The target was the calponin-homology (CH) domain of human dystonin.

Target sequence: MSAKERLLLWTQQATEGYAGIRCENFTTCWRDGKLFNAIIHKYRPDLIDMNTVAVQSNLANLEHAFYVAEKIGVIRLLDPEDVDVSSPDEKSVITYVSSLYDAFP

Starting nanobody, numbered sequentially along the chain: QVQLVESGGGVVQPGRSLRLSCAASGFTDDSIADGWYRQAPGKQRELVAYITNNFGFERYADSVKGRFTISRDNSKNTMYLQMNSLKPEDTAVYYCARSVRGRRGGMYWGQGTQVTVSS

In silico complex, binder last:
């Protein structure tokens, strides 16, 4: 498996059991910010309220995830406006998600 | 007593190349990522290049894409920035940085190395 495929598999495994989450790519599936928050919640449930995530706007979800991740060492490589678009840049999303992988055990 | 030490800066003519090195020592925690930043006089420090620890995915500032390459040699605890086709606009102090895991996140910085590109 390629590095990209291994990272996607990790994301799917980390978000297993989270309602309304579909993880099939490193572009459109990330637009609503729910995947970013679910990953952080998986490892740090004290930092994310998934009930709030379920009802917030895309931009609010994205900003919250990036803010929380920065506090635990993940540099803000993305702004919410880069991701809440019809075709987010795949390389940018992959690199950020790879940083999330490295932030958790 | 963690330490990052840059080397390899200097004065070069436009179009030439430099290779910066960043030696890391004293780190016992897992890193999230390593990067190179630069700061020109009167400007904010900006990300130049970034590489993630496990997968090695890279990201570059638009202004250096295709000219700069970040890499690392884990056996030497050293990361590199290969800078090709240098332009006067690349003149800055270059800093290596390491992000490590933590509740409040931690960035460690080197002291910086000057790169000057002038005719």
């Amino acid at each position: 498996m390629s590095a990209k495929e291994r990272l996607l598999l990790w994301t799917q495994q980390a978000t297993e059991g989270y309602a309304g989450i579909r993880c099939e790519n490193f572009t459109t599936c990330w637009r609503d910010g729910k995947l970013f928050n679910a990953i952080i919640h998986k490892y740090r449930p004290d930092l994310i309220d998934m009930n709030t995530v379920a009802v917030q706007s895309n931009l609010a979800n994205l900003e919250h995830a990036f803010y929380v991740a920065e506090k635990i060492g993940v540099i803000r490589l993305l702004d919410p406006e880069d991701v809440d678009v019809s075709s987010p840049d795949e390389k940018s999303v992959i690199t950020y998600v790879s940083s999330l992988y490295d932030a958790f055990p | 007593q963690v330490q990052l030490v840059e080397s390899g800066g200097g004065v070069v003519q436009p179009g030439r190349s430099l290779r910066l090195s960043c030696a890391a020592s004293g780190f016992t925690d897992d890193s999230i990522a390593d990067g190179w930043y630069r700061q020109a006089p009167g400007k904010q420090r900006e990300l130049v290049a970034y590489i993630t620890n496990n997968f090695g995915f890279e990201r570059y500032a638009d202004s250096v894409k295709g000219r700069f390459t970040i890499s690392r040699d884990n056996s030497k605890n050293t990361m590199y920035l290969q800078m090709n086709s240098l332009k006067p606009e690349d003149t800055a102090v270059y800093y290596c940085a390491r992000s490590v895991r933590g509740r409040r996140g931690g960035m460690y910085w080197g002291q910086g190395t000057q790169v000057t590109v002038s005719s």

All structures and binding outcomes here were computed, and none was measured in an experiment.

## Mutant 1: Positions 53 and 102

With Asn53Ser and Gly102Lys, predicted affinity fell sharply from the starting nanobody, the first baseline. In the binder's CDR2 loop, Ser53 kept the backbone hydrogen bond to target Asp102, while Lys102 in CDR3 only grazed the target, as glycine had. Elsewhere, binder Arg59 switched from target Leu77 to Asp89 and Ser92, and binder Met107 left target Ile75. These indirect shifts may explain the loss.

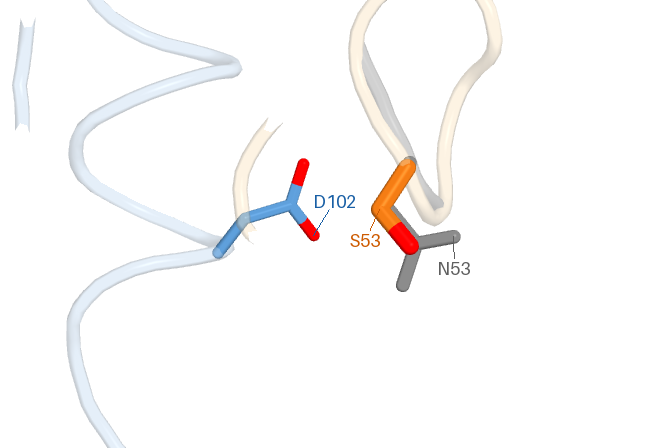
Asn53Ser beside target Asp102, with the old side chain gray, the new one orange and target residues blue. The close-ups each come from a single predicted structure, whose polar contacts are dashed; some don't hold up in repeat predictions, and the text doesn't count them.

## Mutant 2: Positions 32, 52 and 104

Ile32Arg, Thr52Tyr and Arg104Trp were predicted to be very harmful, leaving no reliable model of the complex. In CDR1, Ile32 had nestled against target Gly73, Ser99, Asp102 and Ala103, and in CDR2, Thr52 had hydrogen-bonded to target Ser98. Larger side chains may not fit so close to this helix.

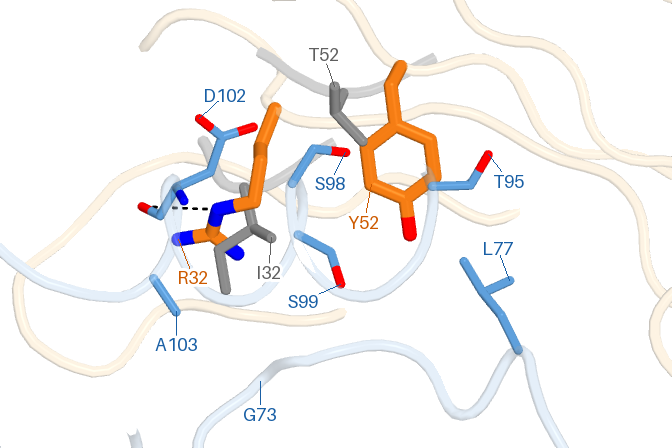
Ile32Arg and Thr52Tyr near target Gly73, Ser98, Ser99, Asp102 and Ala103.

## Mutant 3: Positions 103 and 107

Arg103Glu and Met107Val, both in CDR3, were predicted to be harmless but brought no gain, so the baseline stayed. Valine rested on target Ile75 as methionine had, suggesting that a smaller hydrophobic group sufficed. The charge reversal affected a residue that had hardly reached the target.

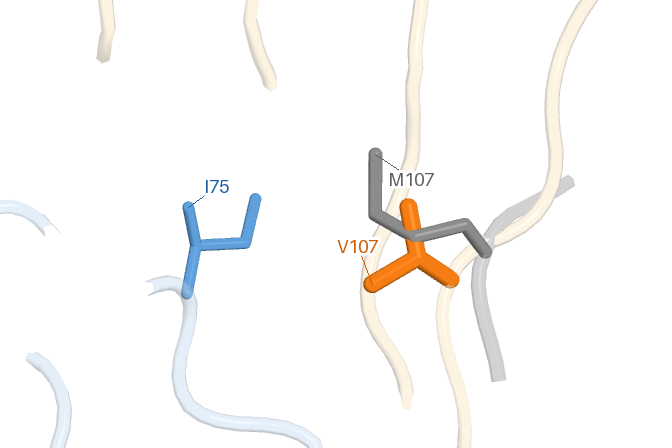
Met107Val next to target Ile75.

## Mutant 4: Three tyrosines in CDR2

Asn53Tyr, Phe55Tyr and Arg59Tyr made a mutant far inferior by the score. Tyr53 kept the backbone bond to target Asp102, and Tyr55 lay against target Ala3, Arg6, Leu7 and Tyr101, as phenylalanine had. Tyr59 traded a hydrogen bond with target Leu77 for packing. These modest changes did not explain so large a drop.

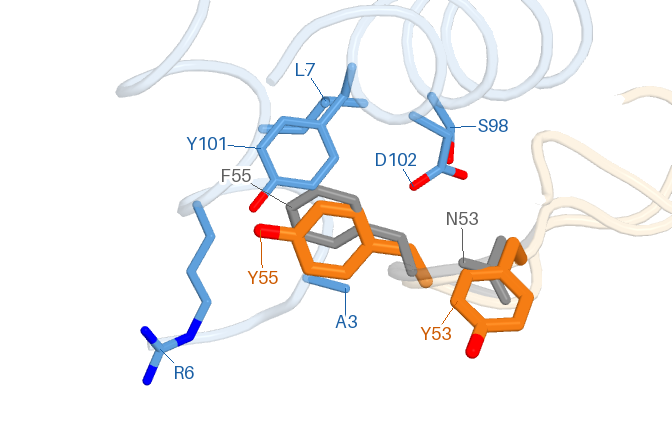
Phe55Tyr and Asn53Tyr with target Ala3, Arg6, Leu7, Tyr101 and Asp102.

## Mutant 5: Positions 59 and 99

After Arg59Ile and Ser99Gln, predicted affinity rose, and this mutant became the baseline. Ile59 gave up arginine's hydrogen bond to the target's Leu77 backbone and settled against Ser92 and Thr95 on the target helix. In CDR3, Gln99 kept serine's bond to the backbone of target Gly73 and added packing along the loop from Gly73 to Ile75. The extra packing plausibly outweighed the lost hydrogen bonds, which included one from binder Tyr50 to target Ser99.

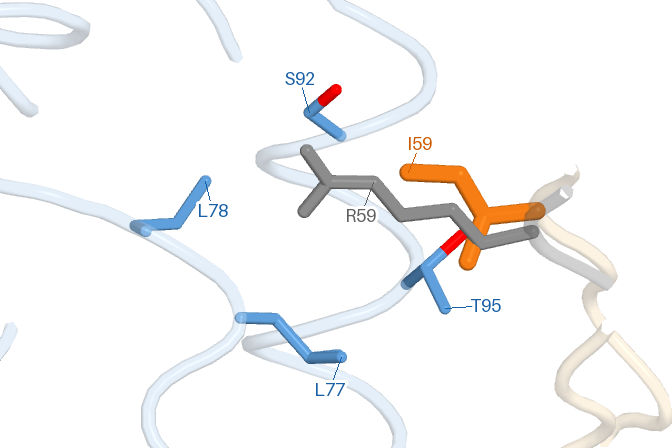
Arg59Ile among target Leu77, Leu78, Ser92 and Thr95.

## Mutant 6: Positions 58, 59 and 99

Glu58Thr and the reversions Ile59Arg and Gln99Ser were predicted to be harmful. Position 58 in CDR2 remained only lightly in touch with target Lys91 and Thr95. The bonds to target Leu77 and Ser99 returned, but the packing supplied by Ile59 and Gln99 disappeared, supporting the idea that it had been worth more.

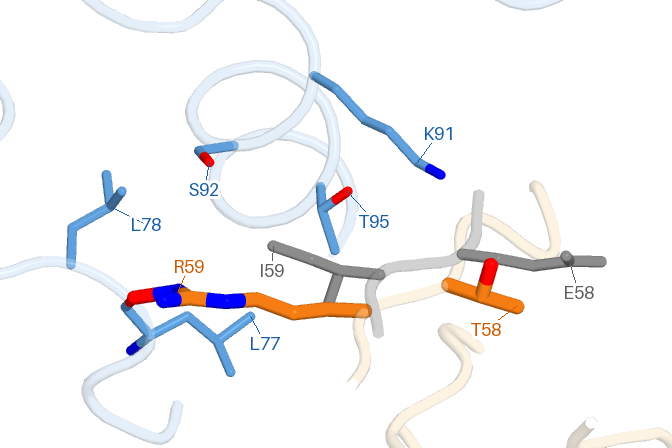
Ile59Arg and Glu58Thr near target Leu77, Lys91, Ser92 and Thr95.

## Mutant 7: The same sites, with alanine

Glu58Thr, Ile59Arg and Gln99Ala sent predicted affinity far below the baseline. Arg59 again replaced helix packing with a bond to target Leu77. Ala99 touched target Ile75, but its methyl group could not hydrogen-bond to Gly73. Only position 99 differed from the previous mutant, so that bond may have mattered in this setting.

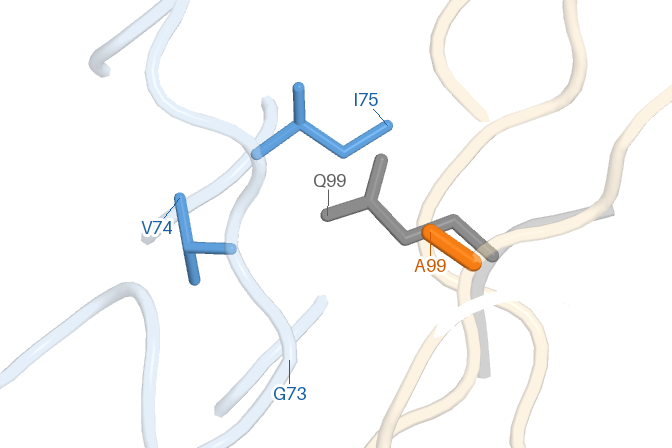
Gln99Ala beside target Gly73, Val74 and Ile75.

## Mutant 8: Positions 53, 55 and 102

The combination of Asn53Ile, Phe55Arg and Gly102Val was far inferior by the score, and its placement on the target was uncertain. Phe55 had covered a largely nonpolar target patch around Leu7, probably a poor home for a charge. Binder Gly102 had shared a backbone hydrogen bond with target Ile72. The replacements' separate effects could not be told apart.

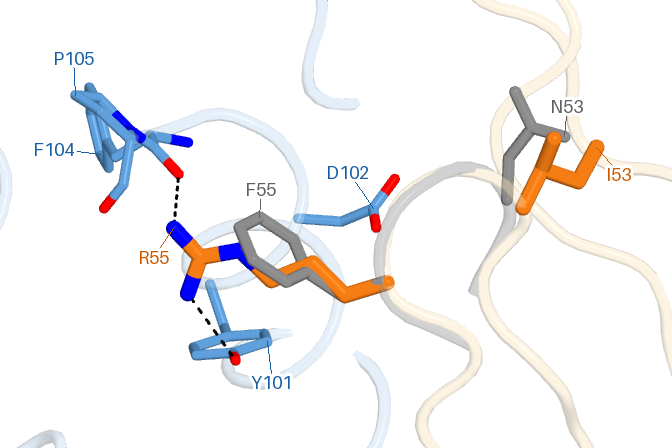
Phe55Arg and Asn53Ile near target Tyr101, Asp102, Phe104 and Pro105, with the old binder laid onto the new pose.

## Mutant 9: Positions 54 and 58

Asn54Arg and Glu58Thr left predicted affinity about level and were not kept. In CDR2, Asn54 had already contacted target Tyr101 and Asp102. Arginine added a salt bridge to that aspartate and hydrogen bonds to the target backbone at Tyr101 and Phe104, while Thr58's backbone bonded to target Thr95. The contacts did not reveal why this brought no gain.

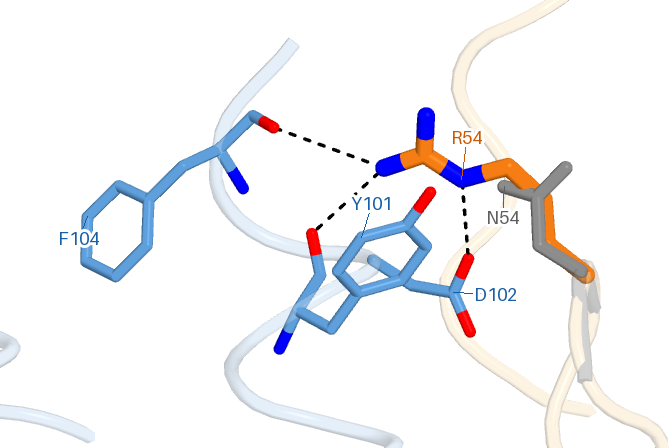
Asn54Arg with target Tyr101, Asp102 and Phe104.

## Mutant 10: Positions 53, 99 and 102

Asn53Gly, Gln99Ala and Gly102Thr were together predicted to be harmful. Gly53 preserved the backbone bond to target Asp102, but CDR3 loosened. Ala99 lost glutamine's hold on the target's Gly73 loop, Thr102 lost the backbone bond to target Ile72, and Met107 slipped off target Ile75. Glycine may also have made CDR2 too flexible.

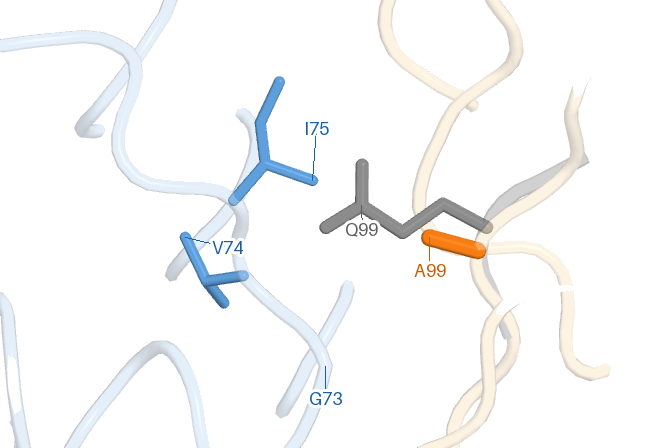
Gln99Ala facing target Gly73, Val74 and Ile75.

## Mutant 11: Positions 50, 55 and 103

With Tyr50Phe, Phe55Ile and Arg103Asn, predicted affinity fell steeply, and no dependable binding pose emerged. In CDR2, Tyr50 had leaned on target Ile75, Leu77 and Thr95, whereas binder Arg103 had been peripheral. Phenylalanine retained a ring at 50, so losing the flat ring at 55 was a plausible cause, though it was not tested alone.

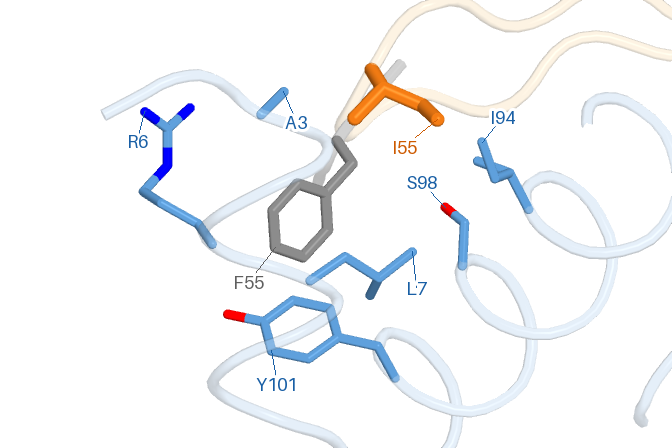
Phe55Ile amid target Ala3, Arg6, Leu7 and Tyr101.

## Mutant 12: Positions 54, 55 and 107

Asn54Ile, Phe55Trp and Met107Lys were predicted to be severely harmful, and this mutant could not be placed reliably either. Isoleucine could not reproduce asparagine's side-chain bond to target Asp102, tryptophan may have crowded the patch around target Leu7, and lysine put a charge where methionine had met hydrophobic target Ile75.

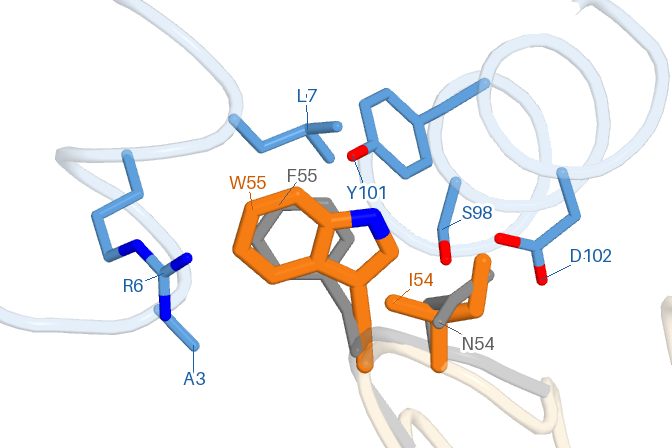
Phe55Trp and Asn54Ile near target Ala3, Arg6, Leu7, Tyr101 and Asp102.

## Mutant 13: Positions 54, 99 and 102

Asn54Arg, Gln99Ala and Gly102Thr gave a mutant superior by the score, which became the baseline. Arg54 again formed its salt bridge with target Asp102 and its bonds to the backbone of target Tyr101 and Phe104. Ala99 and Thr102 surrendered the bonds to target Gly73 and Ile72, while binder Tyr50 regained its bond to target Ser99. Each replacement had appeared earlier in a mutant that brought no gain, so the benefit seemed to depend on the combination.

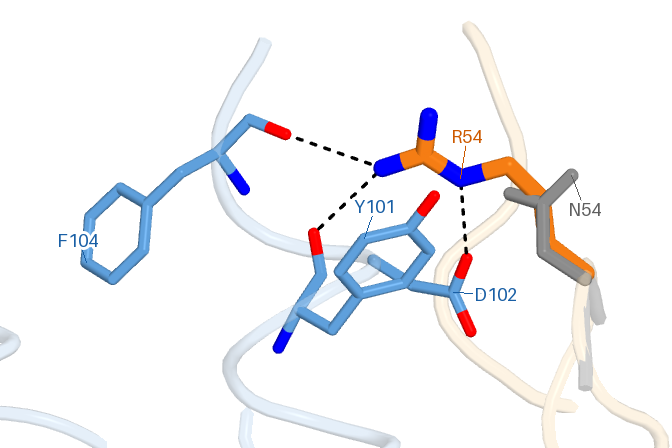
Asn54Arg beside target Tyr101, Asp102 and Phe104.

## Mutant 14: Two CDR3 arginines

Arg101Tyr and Arg104Gln made predicted affinity fall. Arg101 had hydrogen-bonded to the target backbone at Asp102 and Phe104. Tyrosine instead bonded to target Arg44 and lay against target Ile72 and Ala103. Arginine probably better suited the carbonyls exposed at the helix end, although Gln104 also lost a faint contact with target Lys71.

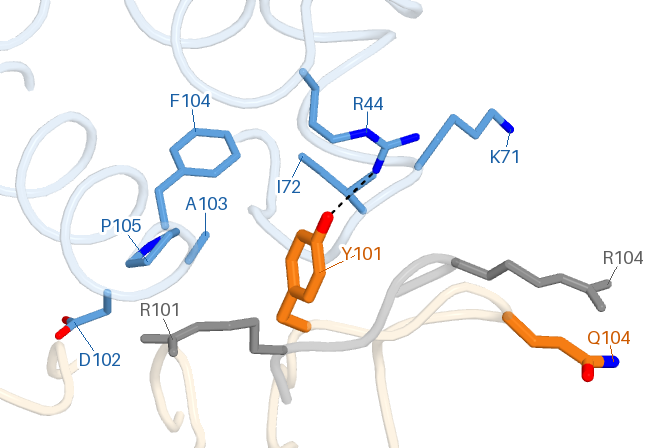
Arg101Tyr and Arg104Gln with target Arg44, Lys71, Ile72 and Asp102 through Pro105.

## Mutant 15: Positions 29, 58 and 104

Asp29Glu, Glu58Thr and Arg104Asp were predicted to be slightly helpful and were kept. Position 29 in CDR1 had no lasting target contact before or after, and the other two stayed at the fringe. A negative charge near target Lys71 may have been preferable to a positive one, but the contacts offered no clear explanation.

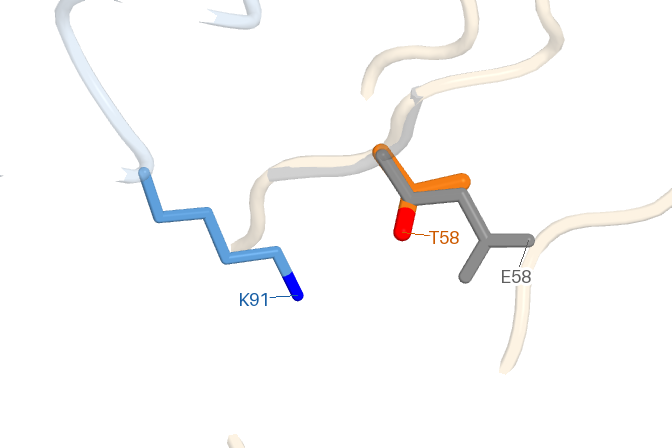
Glu58Thr near target Lys91.

## What the target wants

Mutant 15 was the best design overall, with predicted affinity far above the start and a confidently modeled interface. It carried Asp29Glu, Asn54Arg, Glu58Thr, Arg59Ile, Ser99Ala, Gly102Thr and Arg104Asp.

Final sequence: QVQLVESGGGVVQPGRSLRLSCAASGFTEDSIADGWYRQAPGKQRELVAYITNRFGFTIYADSVKGRFTISRDNSKNTMYLQMNSLKPEDTAVYYCARAVRTRDGGMYWGQGTQVTVSS

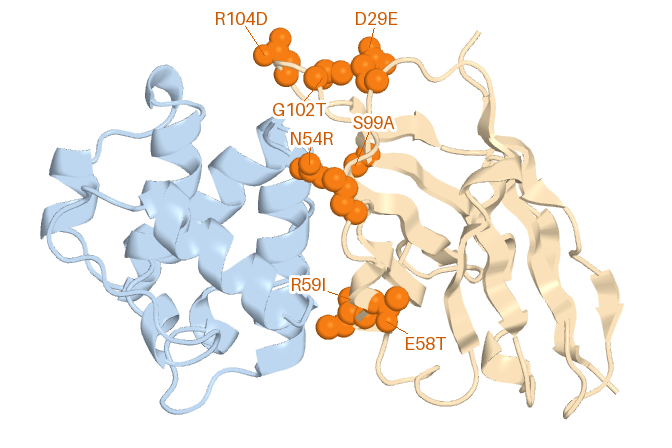
The final complex, with the target pale blue, the binder pale orange and side chains that differ from the start as orange spheres.

The predictions favored a largely hydrophobic CDR2 face: Tyr50 on target Ile75 and Leu77, Phe55 by target Leu7 and Tyr101, Phe57 by target Ala3 and Ile94, and Ile59 on target Ser92 and Thr95. Compact Ile32 and Thr52 fitted around target Ser99, and methionine or valine at binder position 107 covered target Ile75. At the helix end around target Asp102, the favored design used arginines at binder positions 54 and 101, though Arg54 accompanied a gain only in one combination. Preferences at binder positions 99 and 102 depended on the other replacements.

The predictions disfavored mutants with bulky residues at 32 and 52 or a charge at 107, and every mutant that replaced Asn53, Phe55 or Arg101. Those replacements always came with others, so none was individually shown to be the cause. The most consistent warning was to leave Phe55 alone, since even mutants with another aromatic ring there lost much of their predicted affinity.